# An antibody Fv against a bacterial DUF4258 domain-containing protein

The surface this Fv covers on the DUF4258 domain-containing protein takes in the N-terminal stretch, the end of a helix, a neighbouring patch of strands and a loop from later in the chain. Nothing here has been made or tested in a lab; all structures and binding effects are predictions.

Target sequence: MARYKFTEYFEKEVLRKRPYIKKEWCIRVLDNPLRSEPQEGNRYRFWGQIEELEGRILRVVTLEDKVTIHNAFPDRGFKP

Starting heavy and light variable domains: VH: QVQLQQPGTDLVKPGASVKLSCKASGYTFNNKRMHWVKQRPGQGLEWIGNIINPNFPANQNEKFKNKATLTVDKSSSTAYMHLSSLTSEDSAVYYCAIVYDMDEYWGQGTTLTVSS VL: DIVMTQSQKFMSTSVGDRVSVTCKASQNVGTNSAWYQQKPGQSPKALIYSASKRTSGVPDRFTGSGSGTDFTLTISDVQSEDLTEYFCEQNKNNINTFGGGTKLEIK

Modelled complex:
């Protein structure tokens, strides 16, 4: 069965732009999201609270498979 | 000690519906993606689908799109599979399974018998 | 759909031998493949994930290899408990398909 993966864009661009983000946080969000929904481009987005980020909400975006992580960033506009 | 508990057997009549359960337990278990797998007697394994979130469509094998409905109850740590319009071809063992870290945990399976 | 084909339903071997179970995917799945062992009356047990990585507690006599369309499970120094059934699986795009299975039996 599938295991979590990260795109080249995530490794090269997302972590370069946001070096404070940990891969383990992204996996934690996917494992226990506060909310999840589809988005354009055959992608999916997930939200979770990250204690290490002072309790901020991290948005994690996957490819269509919901296990290949493409993007992650703090989402100040998240409403439950 | 991650465990998935399934009822051992269920006996149902043709044309009926059934709801199979898979209860998760263990210190580290949370809302992991729950898989369901069918195995007919003396035959191979068929993946039905998986689900992680009640507010998000299950990821399903197209063959089972109109046969199986997957749901999750986070408050009881229980996954459910609803099978509709049962026929003798639905007589099988049904497993639930999760991926946790690099390992897989499987229930013991529920043997469903569809008989007059 | 991606079809996983195990061309041999039965294979004969002896304790102490080396045996290889093969599997072909109908499309390129990269390393998104796994191997499962199933003993009679038991749930499947994942042996290999990501084509070549062993799950916890799996003896190193079990080796997975291959990528793309051709995958192999090799069992070195076959033990009596290894004389059971093996399934390959692909999981590209989180859609899973199992092979038909290969039963290892005593020669």
């Amino acid at each position: 069965m599938a295991r979590y993966k990260f795109t080249e864009y995530f490794e090269k661009e997302v972590l370069r732009k946001r070096p404070y983000i940990k891969k383990e946080w992204c996996i934690r969000v996917l494992d226990n999201p506060l909310r999840s929904e589809p988005q354009e481009g055959n992608r999916y987005r997930f939200w979770g609270q990250i204690e290490e980020l002072e309790g901020r909400i991290l948005r994690v975006v996957t490819l269509e498979d919901k296990v290949t992580i493409h993007n992650a960033f703090p989402d100040r506009g998240f409403k439950p | 000690q991650v465990q998935l508990q399934q009822p051992g057997t269920d006996l149902v009549k043709p044309g009926a519906s059934v709801k199979l359960s898979c209860k998760a337990s263990g210190y580290t278990f949370n809302n992991k993606r729950m898989h369901w797998v069918k195995q007919r007697p003396g035959q191979g394994l068929e993946w039905i689908g998986n689900i992680i979130n009640p507010n998000f469509p299950a990821n399903q094998n197209e063959k089972f799109k109109n046969k199986a409905t997957l749901t999750v109850d986070k408050s009881s740590s229980t996954a459910y599979m609803h099978l509709s319009s049962l026929t003798s071809e639905d007589s099988a063992v049904y497993y639930c399974a999760i991926v946790y870290d690099m390992d897989e945990y499987w229930g013991q399976g529920t043997t469903l018998t569809v008989s007059s | 759909d991606i079809v996983m084909t195990q061309s041999q339903k039965f294979m004969s071997t002896s304790v102490g031998d080396r045996v290889s179970v093969t599997c072909k995917a109908s499309q390129n799945v990269g390393t998104n493949s796994a191997w499962y062992q199933q003993k009679p009356g038991q749930s499947p047990k994942a042996l290999i994930y990501s084509a070549s990585k062993r799950t916890s507690g799996v003896p190193d006599r079990f080796t997975g290899s291959g990528s793309g369309t051709d995958f192999t499970l090799t069992i070195s120094d076959v033990q009596s408990e290894d004389l059971t059934e093996y399934f390959c699986e692909q999981n590209k795009n989180n859609i899973n398909t199992f092979g038909g299975g290969t039963k290892l039996e005593i020669k």

Numbering runs sequentially along each chain, without an antibody scheme. Binder residues are always labelled heavy or light.

## The pocket around the target's N-terminus

The first design is heavy I52P + light A34R. Heavy Ile52 rests against target Asp31, and light Ala34 grazes target Met1. Adding these swaps should make binding much weaker. No reliable pose emerges, so there are no contacts to read. Proline could distort CDR-H2, or arginine could crowd Met1.

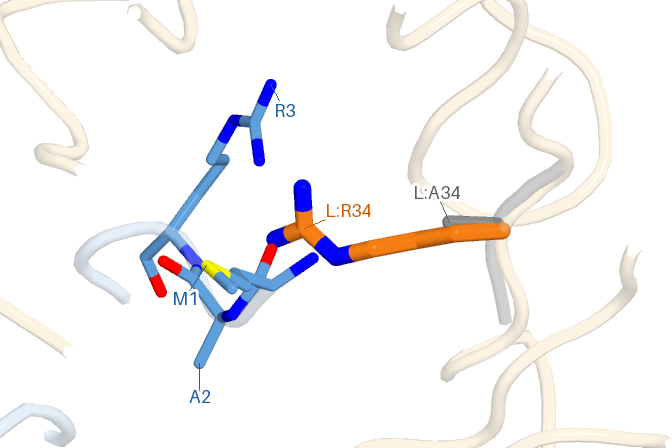
Light A34R laid onto the earlier pose beside target Met1, Ala2 and Arg3, with the old side chain gray, the new one orange and target residues blue. Here and below, any dashes link polar atoms that lie close in one sampled model; only those that persist from model to model count as bonds in the text.

Light E89L replaces a glutamate that hydrogen-bonds to the backbone of target Met1. The modelled interface is plausibly less stable. Leucine lies against Met1 but cannot make that bond, and heavy Lys32 stops packing on target Asp31. Nonpolar contact seems a poor trade for a backbone partner.

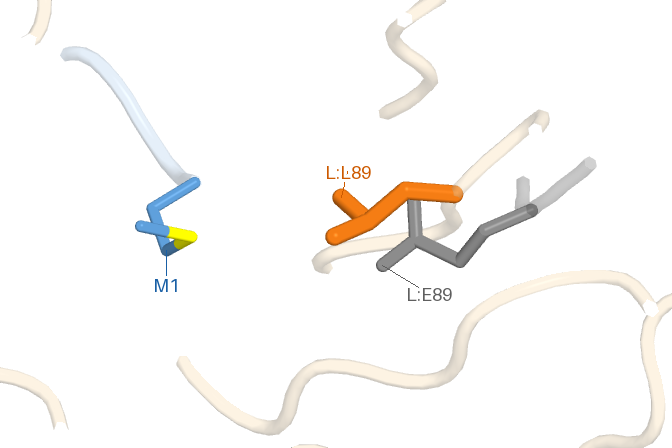
Light E89L beside target Met1.

Heavy N55H + light E89L pairs the same swap with one at heavy Asn55, which has no lasting target contact. The predicted outcome is a decline in binding. Heavy His55 also stays clear, while heavy Phe56 picks up target Pro33. The missing Met1 hydrogen bond is probably still the cost.

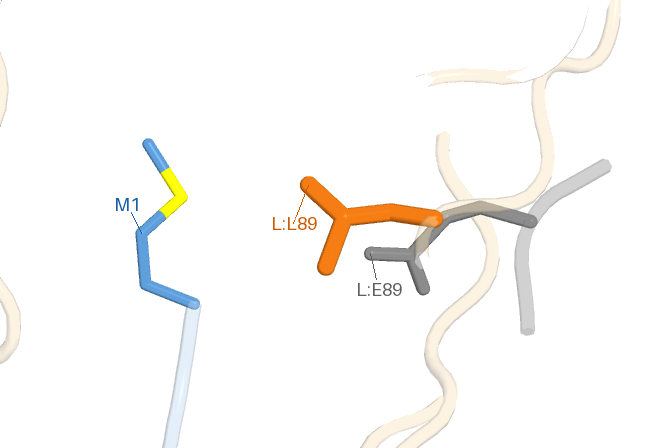
Light E89L near target Met1 in the paired design.

Light Asn91 sits against target Met1 and Ala2. Light N91Y, placed in the running best, shifts predicted binding unfavorably. Tyrosine touches the same two residues, so the contacts offer no explanation, though the ring may be an awkward fit.

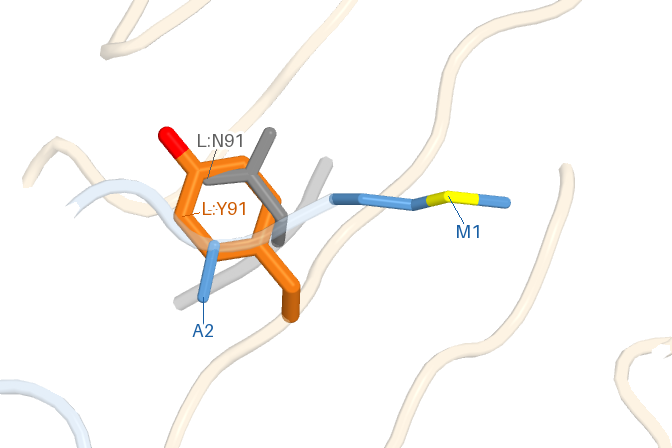
Light N91Y next to target Met1 and Ala2.

Heavy R33Y + light N91I changes that asparagine along with heavy Arg33, which hydrogen-bonds to the backbone of target Lys66. Together they sharply weaken predicted binding. The model finds no convincing pose, and either swap could be responsible.

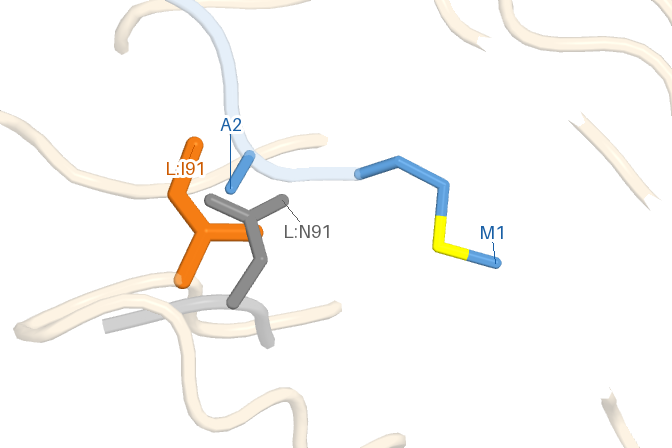
Light N91I with target Met1 and Ala2.

## Beside target Arg3

Light T55S trims a threonine that only brushes target Arg3. This should make binding weaker. Serine loses that faint touch, while heavy Met102 gains packing on Arg3. Such small changes leave the reason unclear. The starting design is still the running best.

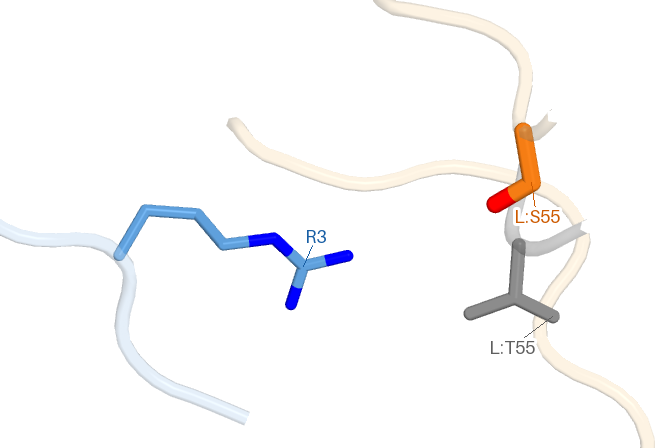
Light T55S near target Arg3.

Heavy D101I swaps a CDR-H3 aspartate that also just grazes target Arg3. The modelled interface is plausibly more stable, and this design becomes the running best. Isoleucine hardly touches Arg3 either, and the gains appear in CDR-H1. Heavy Asn30 hydrogen-bonds to target Asn32, while heavy Asn31 bonds to the target Leu30 backbone and meets Pro33. Heavy Lys32 loses its salt bridge to target Asp31. The effect looks indirect, perhaps a change in how the loops settle.

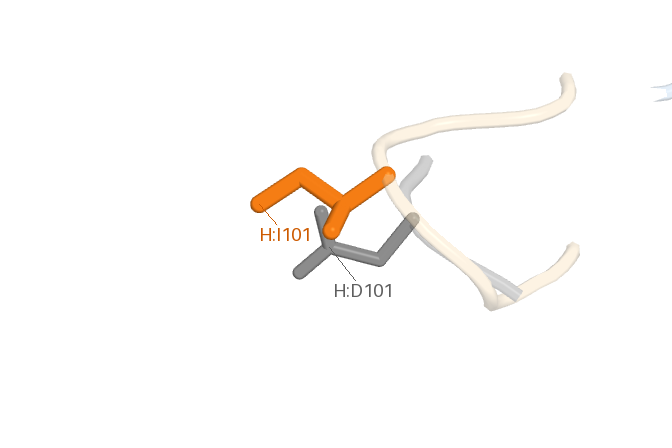
Heavy D101I, with no target residue close enough to draw.

## CDR-L3 against target Met1 and Ala2

Light N91Y now goes into the design carrying heavy D101I, where light Asn91 still contacts target Met1 and Ala2. The predicted result is a steep decline. Tyrosine keeps both contacts, but the new bonds from heavy Asn30 and Asn31 disappear and the heavy Lys32 salt bridge returns. The ring may nudge the target enough to disturb the other side of the interface.

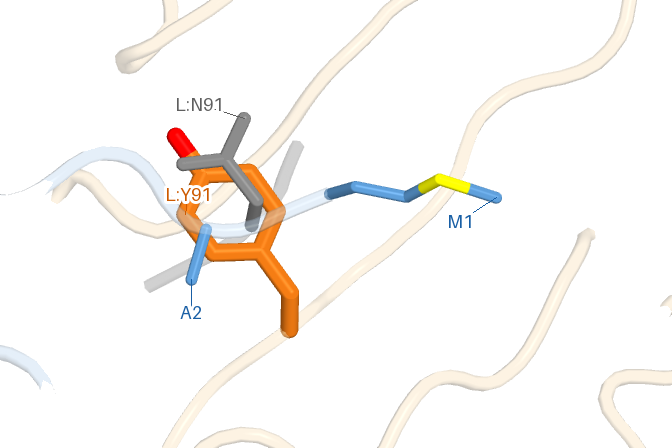
Light N91Y beside target Met1 and Ala2, in the heavy D101I background.

Light N91L puts leucine in place of the same asparagine against target Met1 and Ala2. It shifts predicted binding very unfavorably, leaving no dependable pose. Leucine is only somewhat larger than asparagine, which suggests that polarity or shape matters here as well as size.

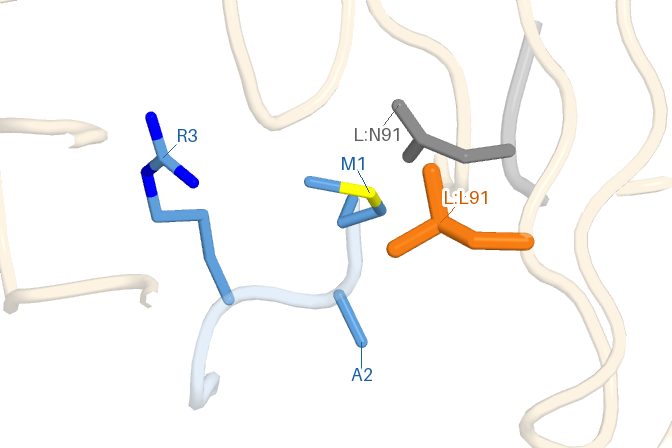
Light N91L with target Met1, Ala2 and Arg3.

## CDR-H1 and CDR-H3, from the helix end to the N-terminus

Heavy N31K replaces the asparagine that bonds to the target Leu30 backbone and lies against Pro33. It greatly weakens predicted binding. The pose moves, lysine only skims target Asp31, and heavy Asn30 and Arg33 lose contacts too. A short amide probably suits the exposed backbone at this helix end better than a long charged chain does.

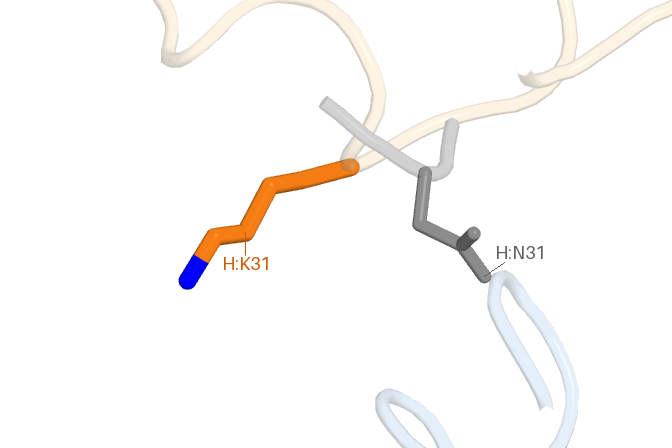
Heavy N31K, with the old binder laid onto the new pose and no target residue close enough to draw.

Heavy R33N + E104D shortens two side chains. In the running best, heavy Arg33 bonds to the target Ala2 backbone and touches Val67. Heavy Glu104 bonds to the target Met1 backbone, packs against Met1 and Arg3, and salt-bridges Arg3. The pair should make binding weaker. In a shifted pose, heavy Asn33 keeps the Ala2 bond but not Val67, and heavy Asp104 has no stable contact. Aspartate may lack the reach despite its matching charge, though neither swap is isolated.

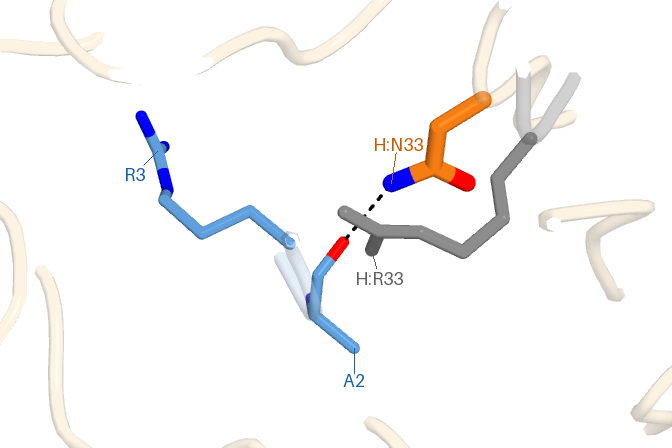
Heavy R33N near target Ala2 and Arg3, with the old binder laid onto the new pose.

Heavy N30I + E104M changes that glutamate and heavy Asn30, which hydrogen-bonds to target Asn32 and the Pro33 backbone. The modelled interface is plausibly far less stable. Isoleucine makes no lasting contact, and methionine retains only packing on target Met1. Both give up polar bonds that nonpolar side chains cannot replace, so either could account for the drop.

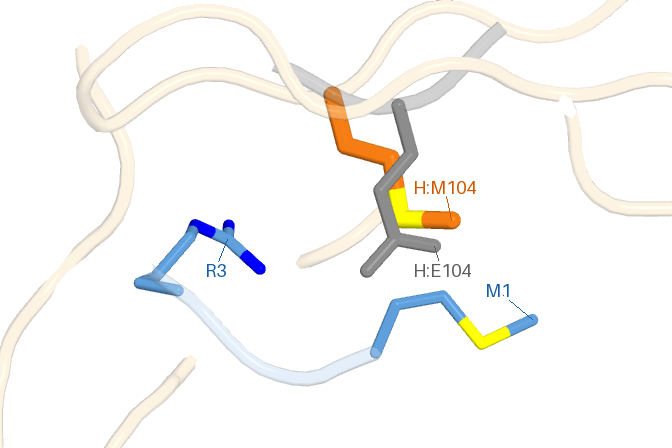
Heavy E104M beside target Met1 and Arg3.

Heavy N30F + V99L again replaces heavy Asn30, this time with heavy Val99, which sits against target Met1 and Arg3. The predicted outcome is a large decline. Phenylalanine merely brushes target Asp31 and Asn32, and leucine keeps Arg3 but loses Met1. Heavy Glu104 also stops packing on Arg3. Lost hydrogen bonds and a poorer pocket fit may both contribute.

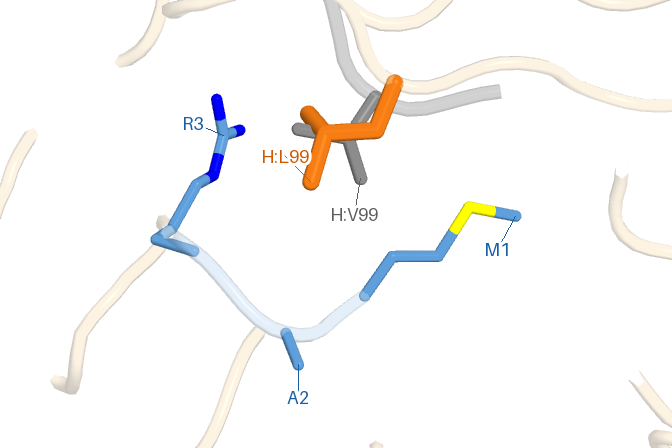
Heavy V99L with target Met1, Ala2 and Arg3.

## The strand patch and the interface rim

In heavy F56L + light K92A, heavy Phe56 starts out covering target Ser36, Glu37, Pro38, Tyr44, Phe46 and Lys66, while light Lys92 has no steady partner. The swaps shift predicted binding favorably and join heavy D101I in the running best. Leucine covers the same patch, and alanine lightly touches target Lys5. Heavy Asn30 trades its bond to target Asn32 for one to the Asp31 backbone, which heavy Asn31 now bonds to as well. Leucine may sit more comfortably, or removing a positive charge near Lys5 may help; the two cannot be separated.

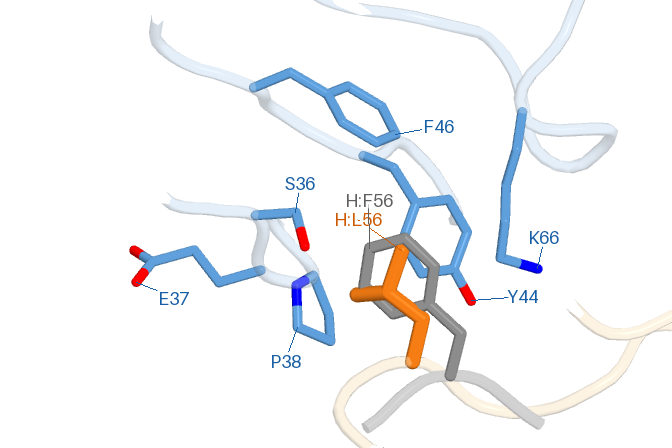
Heavy F56L against target Ser36, Glu37, Pro38, Tyr44, Phe46 and Lys66.

Heavy N30T + M102Y changes heavy Asn30, now bonded to the target Asp31 backbone, and heavy Met102, whose backbone bonds to target Arg3. This strongly weakens predicted binding. Threonine has no stable contact, tyrosine bonds to target Lys23, and CDR-H1 moves toward target Glu24 and Arg28. The binder appears to have slid off both anchors, and either swap could be the cause.

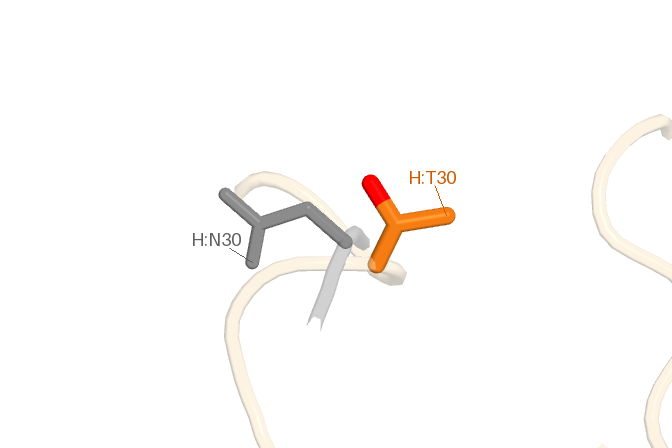
Heavy N30T, with the old binder laid onto the new pose and no target residue near enough to draw.

Heavy A58Q + light Y49Q replaces an alanine grazing target Lys66 and a framework tyrosine lying against target Arg3. It should make binding much weaker. Light Gln49 keeps the Arg3 contact and adds a hydrogen bond, while heavy Gln58 finds no partner. However, the pose shifts, and heavy Asn30 and Asn31 lose their bonds to the target Asp31 backbone. That loss probably outweighs the new bond.

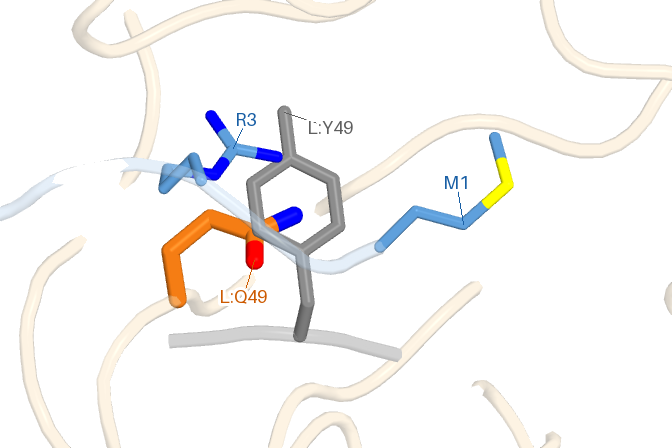
Light Y49Q near target Met1 and Arg3.

## The loop from target Glu64 to Val67, and its surroundings

Heavy R33N + light N94I alters both sides of this loop. Heavy Arg33 spans target Ala2 and Val67, while light Asn94 bonds to target Glu64 and contacts Asp65. The modelled interface is plausibly less stable. Heavy Asn33 again keeps Ala2 and loses Val67, and isoleucine touches both acidic residues without a hydrogen bond. Heavy His35 and Val37 gain N-terminal contacts, as in the other R33N design, but these apparently fail to offset the losses.

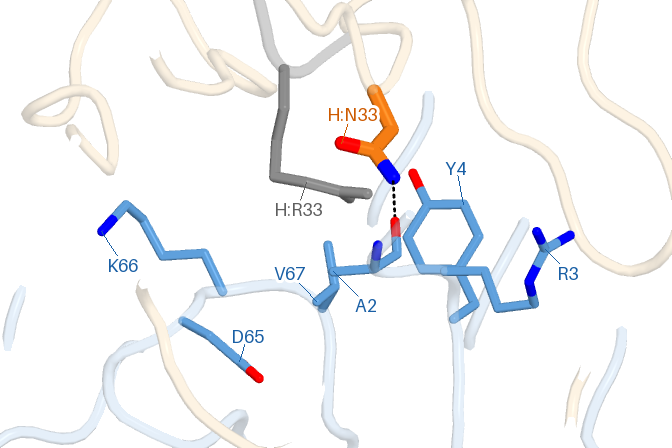
Heavy R33N among target Ala2, Arg3, Tyr4, Asp65, Lys66 and Val67.

Heavy N31I + light N91Y replaces two asparagines. Heavy Asn31 bonds to the backbones of target Leu30 and Asp31. Light Asn91 contacts target Met1 and Ala2, and its backbone now bonds to Lys5. The predicted outcome is a sharp decline. Isoleucine holds no steady contact, while tyrosine adds target Arg3 but loses the Lys5 bond. Both positions fare poorly in single swaps, so both may contribute.

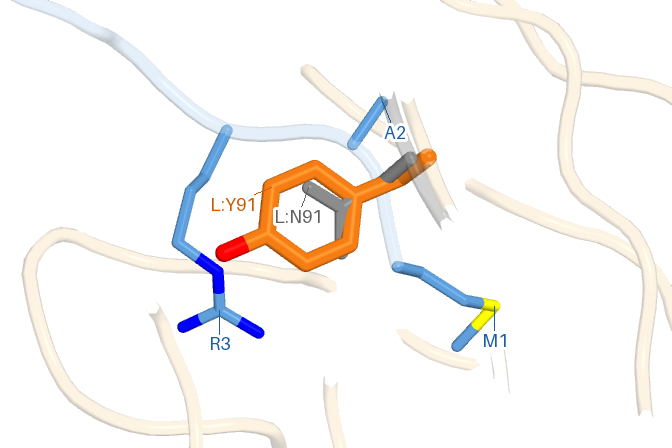
Light N91Y beside target Met1, Ala2 and Arg3, with the old binder laid onto the new pose.

## What this target wants

The best design overall carries heavy F56L + D101I and light K92A. Its modelled interface is confident, and its predicted binding is far better than the starting design's.

Final sequences: VH: QVQLQQPGTDLVKPGASVKLSCKASGYTFNNKRMHWVKQRPGQGLEWIGNIINPNLPANQNEKFKNKATLTVDKSSSTAYMHLSSLTSEDSAVYYCAIVYIMDEYWGQGTTLTVSS VL: DIVMTQSQKFMSTSVGDRVSVTCKASQNVGTNSAWYQQKPGQSPKALIYSASKRTSGVPDRFTGSGSGTDFTLTISDVQSEDLTEYFCEQNANNINTFGGGTKLEIK

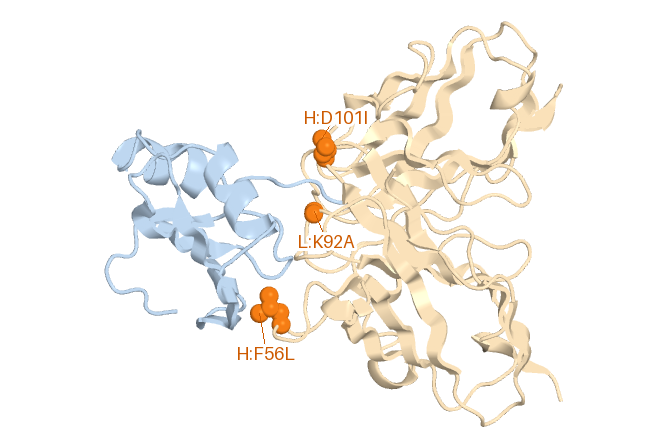
The whole final complex, with the target pale blue, the binder pale orange and side chains that differ from the start as orange spheres.

The predictions favor a snug pocket for the target's N-terminus. Heavy His35, Ala97, Val99 and Trp106 surround Met1, while heavy Glu104, light Tyr36 and light Glu89 bond to its backbone. Target Arg3 is served by the reach and charge of heavy Glu104, with light Tyr49 alongside. Light position 91 does best as a small polar asparagine.

At the helix end, the predictions favor short amides at heavy 30 and 31 for the target's backbone, with heavy Lys32 opposite Asp31. The strand patch takes a hydrophobic residue at heavy 56, where leucine suffices. The Glu64 to Val67 loop appears to suit a long heavy Arg33 and a polar light Asn94. At the margins, isoleucine is favored over aspartate at heavy 101, and alanine at light 92 is supported only together with heavy F56L.

The swaps to avoid, on these predictions, put bulky or nonpolar residues at light 91, trade hydrogen-bonding side chains for hydrophobic ones, or pull CDR-H1 away from the helix end.